# Substitutions in a minibinder against YusO

Target, the putative bacterial HTH-type transcriptional regulator YusO: MRIYLKRKFLDAGLKTSPGQLGVLFILKKDGLCSMSYLSNLLEADNSSITRTVDRLEKSGLAKRVLNEKDRREFHVEITAEGIKETLKAKSVIASANKFIEENISAEKLMIFAEVLDSLNKLLRDEKGKS

Starting binder, 87 residues: MTEEERRERIRLIGLGFLAAALIDMLEALADGDPVDDAEENFEEVFEFIASQAILELGPDDRKMRKILNQMRRLARAVRRAAEEARQ

The site is mostly helical. Binder helix 1 lies against target residues from Ala96 to Ala113 and reaches the target's N-terminus. Helix 2 covers the target stretch from Pro18 to Lys29, and helix 3 meets target Leu116, Asp117 and Asn120.

All structures and binding changes described here are computed, not measured. Each mutant is made from and compared with the reference, the best design up to that point.

## p.Phe48Val

Binder Phe48, in helix 2, rests against target Pro18, Leu21, Phe25 and Ile93. Adding p.Phe48Val to the binder should make binding weaker. The mutant has no reliably predicted pose. Valine is probably too short to span the hydrophobic patch that the ring covers, and Phe48 stays.

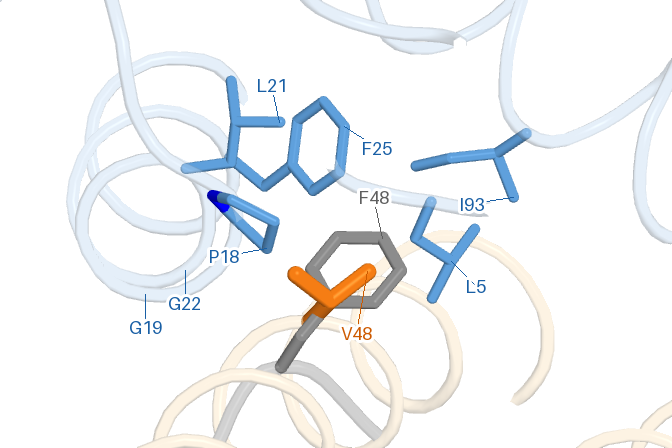
The p.Phe48Val site, with the old side chain gray, the new one orange, and target residues including Pro18, Leu21, Phe25 and Ile93 blue. The close-ups each come from a single predicted structure, whose polar contacts are dashed; only those that persist from model to model count as bonds in the text.

## p.Leu15Phe

Leu15 in binder helix 1 contacts target Phe112 and Ala113. In this mutant, p.Leu15Phe is predicted to render the binder far less sticky toward the target. No dependable arrangement of the complex emerges. A rigid ring may not fit where leucine lies between the helices, and Leu15 is kept.

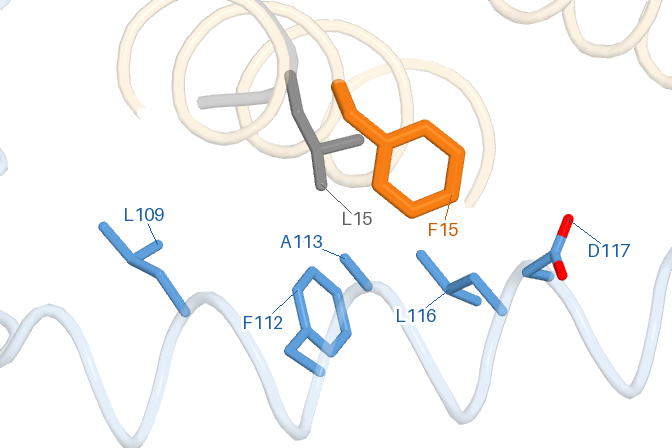
p.Leu15Phe beside target Leu109, Phe112, Ala113 and Leu116.

## p.Leu74Lys

Here p.Leu74Lys is examined, replacing a helix 3 leucine that leans on target Leu116. Predicted binding is greatly diminished, and the binder's placement becomes uncertain. The likely cost is a charged amine entering a nonpolar contact. The reference keeps Leu74.

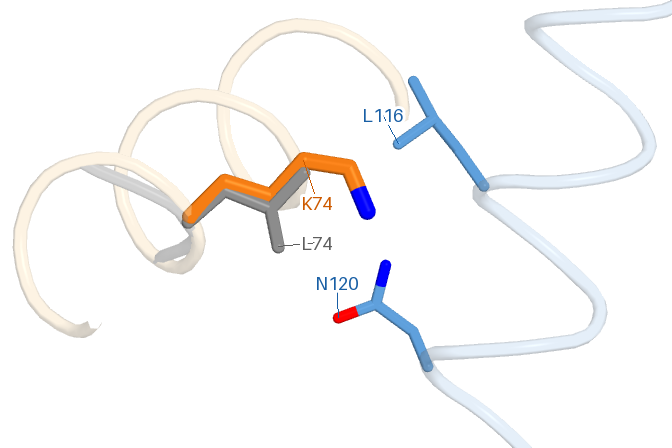
p.Leu74Lys, laid onto the reference pose, with target Leu116 and Asn120.

## p.Phe17Leu

Binder Phe17, in helix 1, sits among target Leu5, Ala96 and Asn97. The predicted outcome of p.Phe17Leu for engagement of the target is a loss. The new contacts cannot be assigned reliably. Leucine is also hydrophobic, so the ring's size or flat shape probably matters, and Phe17 remains.

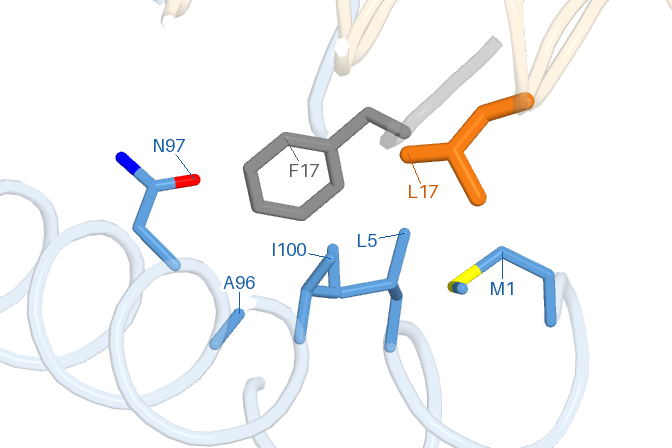
p.Phe17Leu among target Leu5, Ala96, Asn97 and Ile100.

## p.Ala20Met

Ala20 in binder helix 1 only grazes target Met1. Adding p.Ala20Met should make binding much tighter. Met20 lies against target Met1 and Tyr4, and binder Phe17 also reaches Tyr4. In helix 2, Glu44 gains a backbone-to-backbone hydrogen bond with target Gly19, and Glu47 a hydrogen bond to target Ser48. The long, flexible side chain seems to fill space that alanine leaves empty. This mutant becomes the reference.

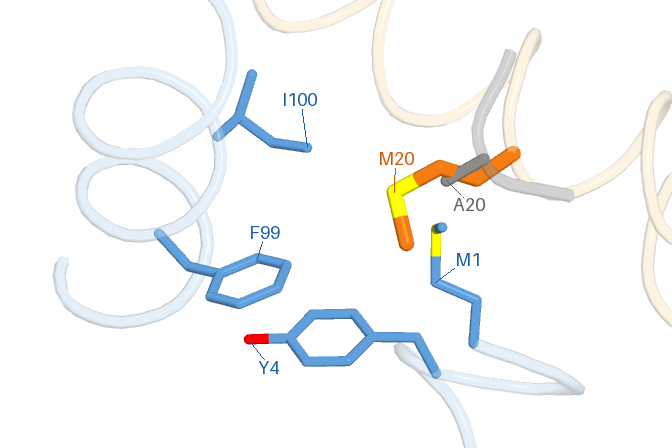
p.Ala20Met with target Met1, Tyr4, Phe99 and Ile100.

## p.Met20Val

Binder Met20 now touches target Met1 and Tyr4. In the prediction, p.Met20Val renders the binder less sticky. Val20 reaches only Met1. Binder Phe17 loses target Tyr4 and binder Phe48 loses target Phe9, although binder Leu55 gains target Ile26. With both alanine and valine trailing methionine, this position appears to need length. Met20 is retained.

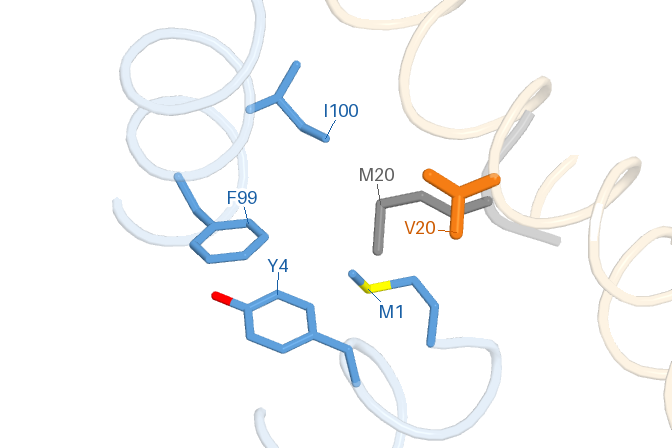
p.Met20Val with target Met1, Tyr4, Phe99 and Ile100.

## p.Ser51Met

Here p.Ser51Met is examined, at a helix 2 serine set against target Gly22 and Ile26. Computed binding is sharply diminished. Met51 meets target Gly22, Phe25 and Leu42, but the binder shifts. Its Glu44 loses hydrogen bonds to target Ser17 and Gly19, and its Arg9 stops packing against target Glu101. Contacts gained from binder Met20 to target Ile100 and from binder Asp24 to the target Arg2 backbone do not compensate. The bulk probably prevents a close approach to Gly22, and Ser51 stays.

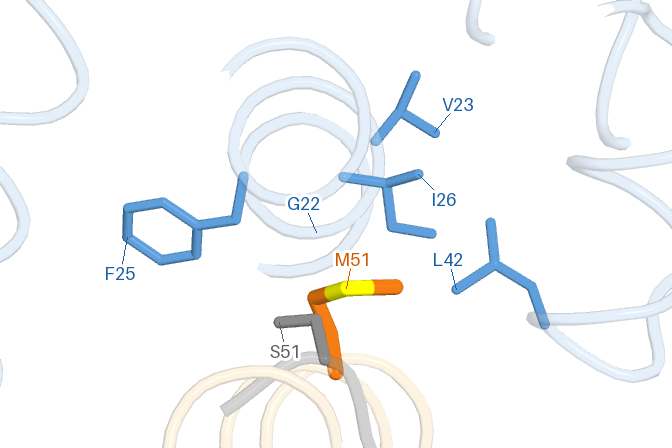
p.Ser51Met near target Gly22, Phe25, Ile26 and Leu42.

## p.Ser51Leu

Leucine replaces the same serine, opposite target Gly22 and Ile26. The expected outcome of p.Ser51Leu for engagement is a large loss. Leu51 contacts only Gly22. As with methionine, binder Asp24 gains its hydrogen bond while the Glu44 bonds and Arg9 packing disappear. The shared pattern suggests that there is room only for a small residue, and the reference is unchanged.

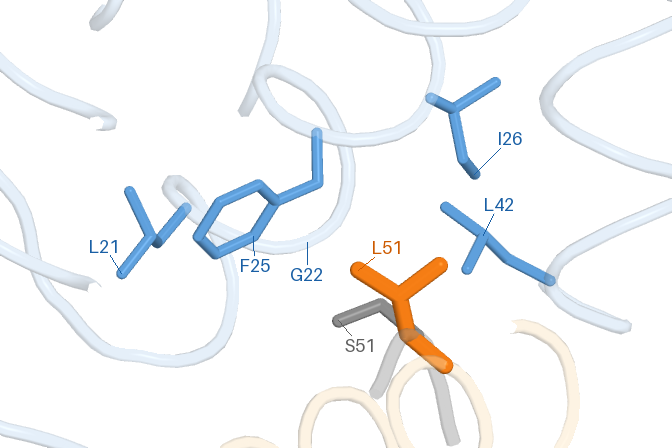
p.Ser51Leu near target Leu21, Gly22, Phe25 and Ile26.

## p.Ala19Asn

Binder Ala19, in helix 1, rests on target Phe112. Adding p.Ala19Asn should make binding much weaker. The mutant cannot be placed with confidence. A larger, polar amide plausibly crowds the aromatic ring without finding hydrogen-bond partners. Ala19 is kept.

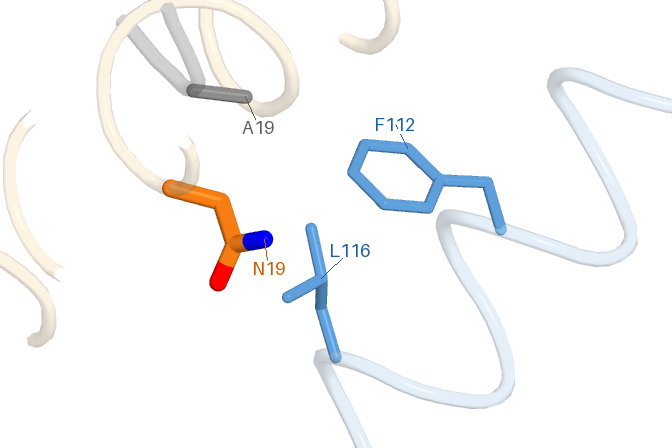
p.Ala19Asn beside target Phe112 and Leu116.

## p.Gln52Phe

Gln52 in binder helix 2 makes marginal contact with target Phe25 and Ile93. As modelled, p.Gln52Phe renders the binder far less sticky. No trustworthy pose is available to show why. Despite the hydrophobic neighbours, a ring may be hard to accommodate here. Gln52 remains.

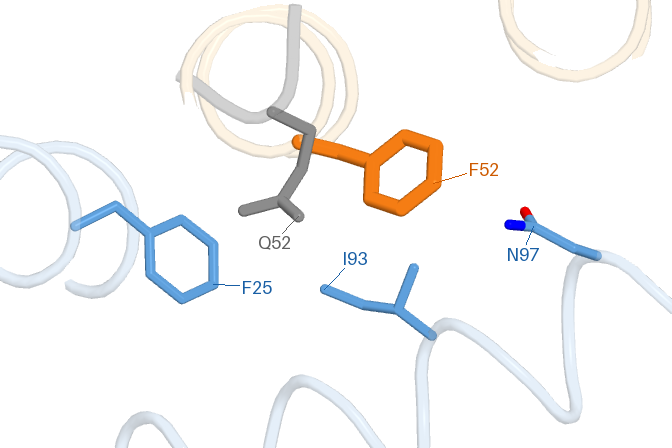
p.Gln52Phe with target Phe25, Ile93 and Asn97.

## p.Arg72His

Here p.Arg72His is examined. The helix 3 arginine lies along target Glu43, forming a salt bridge with its side chain and a hydrogen bond to its backbone. Predicted binding is diminished by the substitution. His72 has no consistent target contact, and binder Phe48 loses target Phe9, while binder Leu15 gains target Leu109. Histidine, shorter and mostly neutral, probably lacks the reach and charge for Glu43. Arg72 stays.

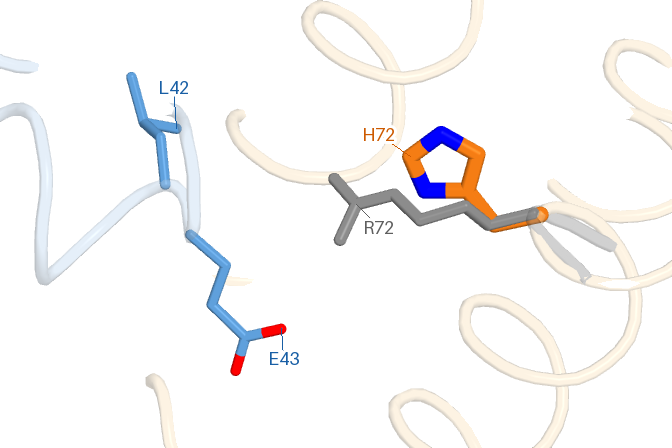
p.Arg72His with target Leu42 and Glu43.

## p.Ile13Arg

Binder Ile13, in helix 1, contacts target Asn97, Ile100 and Glu101. The predicted outcome of p.Ile13Arg for engagement is an improvement. Arg13 keeps those contacts and adds a salt bridge to Glu101. Its aliphatic stem appears to stand in for isoleucine while its charged tip pairs with the acid. The substitution joins Met20 in the reference.

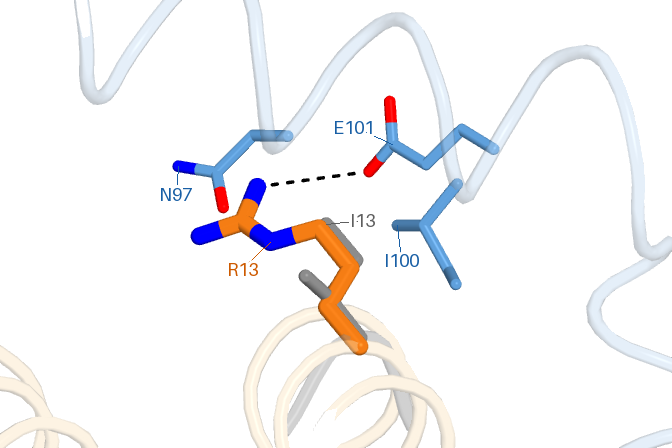
p.Ile13Arg against target Asn97, Ile100 and Glu101.

## p.Met71Leu

In this reference, Met71 of binder helix 3 just brushes target Leu116. Adding p.Met71Leu should leave binding about the same. Leu71 touches Leu116 equally lightly, which suggests that either nonpolar side chain serves. The substitution is not carried forward.

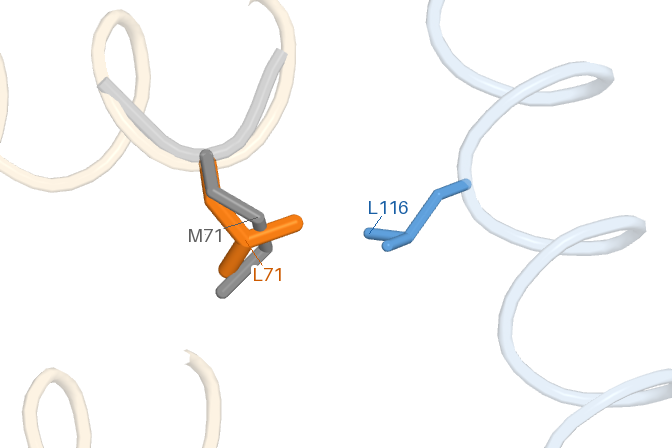
p.Met71Leu beside target Leu116.

## p.Gln52Phe with Arg13 present

Binder Gln52 still sits at the edge of target Phe25 and Ile93. On this background, p.Gln52Phe is again predicted to render the binder far less sticky. Phe52 finds no lasting target contact, and binder Glu44 and Glu47 lose hydrogen bonds to target Ser17 and Ser48, respectively. Binder Phe48 also leaves target Leu5, while binder Gln70 gains contacts with target Asp117 and Asn120. The ring may unsettle helix 2 without supplying any packing of its own. Gln52 is retained.

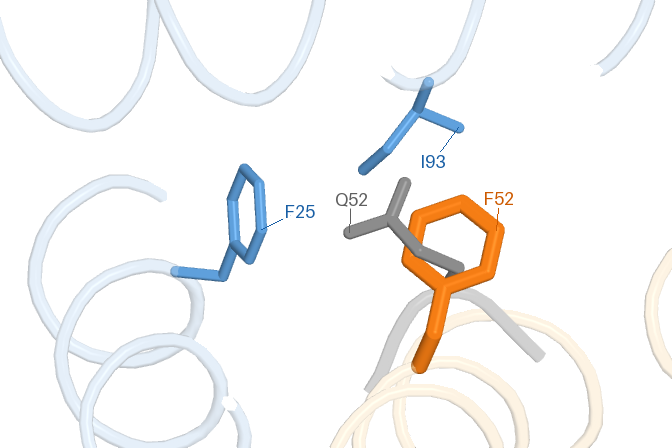
p.Gln52Phe with target Phe25 and Ile93.

## p.Asn69Arg

Here p.Asn69Arg is examined, at a helix 3 asparagine that scarcely reaches target Glu43. Predicted binding is enhanced. Arg69 lies against Glu43 and forms a salt bridge with it, so added length and positive charge are the likely causes. Binder Asp31 also gains a salt bridge to target Arg2, and binder Arg65 a hydrogen bond to the target Leu41 backbone, though binder Arg9 loses packing with target Glu101. This mutant becomes the reference.

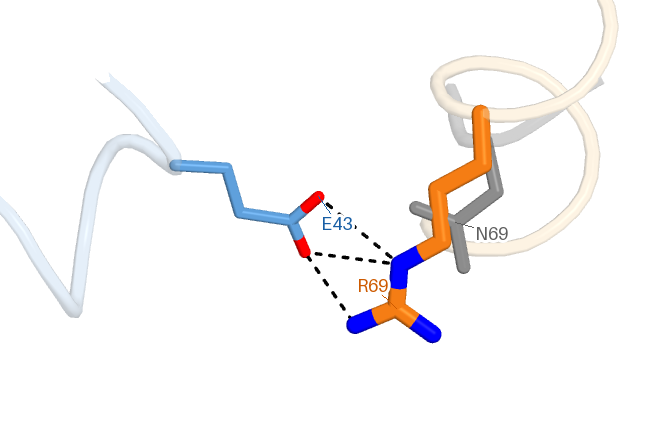
p.Asn69Arg beside target Glu43.

## p.Glu44Asp

Binder Glu44, in helix 2, hydrogen-bonds to target Ser17 and the backbone of target Gly19, and rests against that glycine. The computed outcome of p.Glu44Asp for engagement is a loss. Asp44 keeps the hydrogen bonds but packs against target Pro18 instead. Binder Asp31 loses target Arg2 and binder Phe48 loses target Leu21, while binder Glu47 gains a hydrogen bond to target Thr52. Holding the same bonds with a shorter side chain may strain other contacts. Glu44 stays.

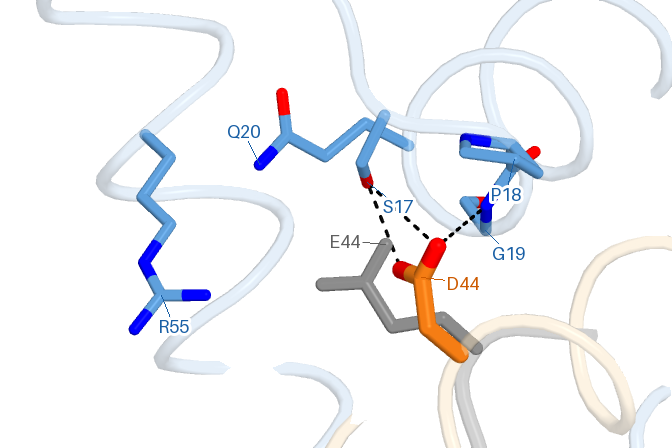
p.Glu44Asp with target Ser17, Pro18, Gly19 and Gln20.

## p.Ala50Leu

Ala50 in binder helix 2 lightly touches target Leu42. Adding p.Ala50Leu should make little difference to binding. Leu50 contacts target Leu42 and Glu43, but binder Phe17, Asp24 and Asp31 lose their respective contacts with target Asn97, Ile3 and Arg2. The gains and losses may cancel, and Ala50 is kept.

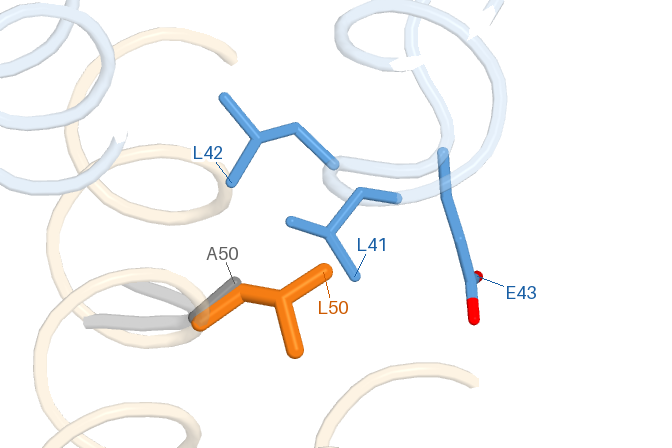
p.Ala50Leu near target Leu41, Leu42 and Glu43.

## p.Arg73Val

Binder Arg73, in helix 3, hydrogen-bonds to target Asn120. In the prediction, p.Arg73Val leaves the binder about as sticky as before. Val73 makes no persistent target contact, while binder Arg9 regains packing with target Glu101. The hydrogen bond probably contributes little, perhaps because water can replace it. The reference keeps Arg73.

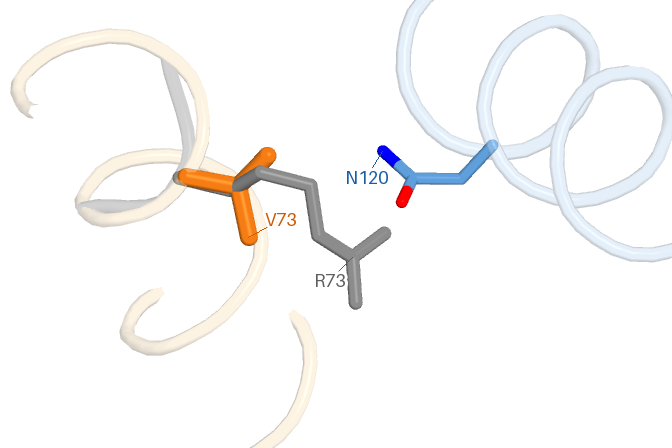
p.Arg73Val beside target Asn120.

## p.Ile13Arg + p.Ala20Met + p.Asn69Arg

The best design in the series: MTEEERRERIRLRGLGFLAMALIDMLEALADGDPVDDAEENFEEVFEFIASQAILELGPDDRKMRKILRQMRRLARAVRRAAEEARQ

It carries p.Ile13Arg + p.Ala20Met + p.Asn69Arg. Its interface is confidently modelled, and its predicted binding is far better than that of the starting binder.

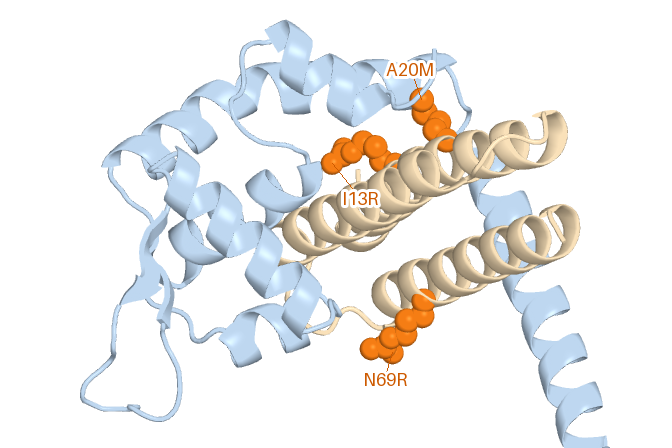
The whole final complex, with the target pale blue, the binder pale orange, and the side chains of binder Arg13, Met20 and Arg69 as orange spheres.

## What YusO wants from a binder

The predictions favor a closely fitted hydrophobic core. Binder positions 17 and 48 prefer phenylalanine to the smaller aliphatic residues tried. Leu15 and Ala19 suit the surface around target Phe112, and binder Leu74 suits target Leu116. Position 20 does best with a long nonpolar side chain, methionine, that reaches target Tyr4.

Around that core, the predictions favor long charged side chains: arginine at binder position 13 for target Glu101, arginines at 69 and 72 for target Glu43, and glutamate over aspartate at 44 for target Ser17 and Gly19. Binder positions 50, 71 and 73 each tolerate the one replacement tried, without benefit.

The changes to avoid are added bulk at binder positions 15 and 51, a phenyl ring at 52, a larger polar residue at 19 and a positive charge at 74. Extra length appears to help where it reaches an available partner without disturbing the rest of the interface. Where the helices already lie close, as at binder Ser51 opposite target Gly22, the predictions favor staying small.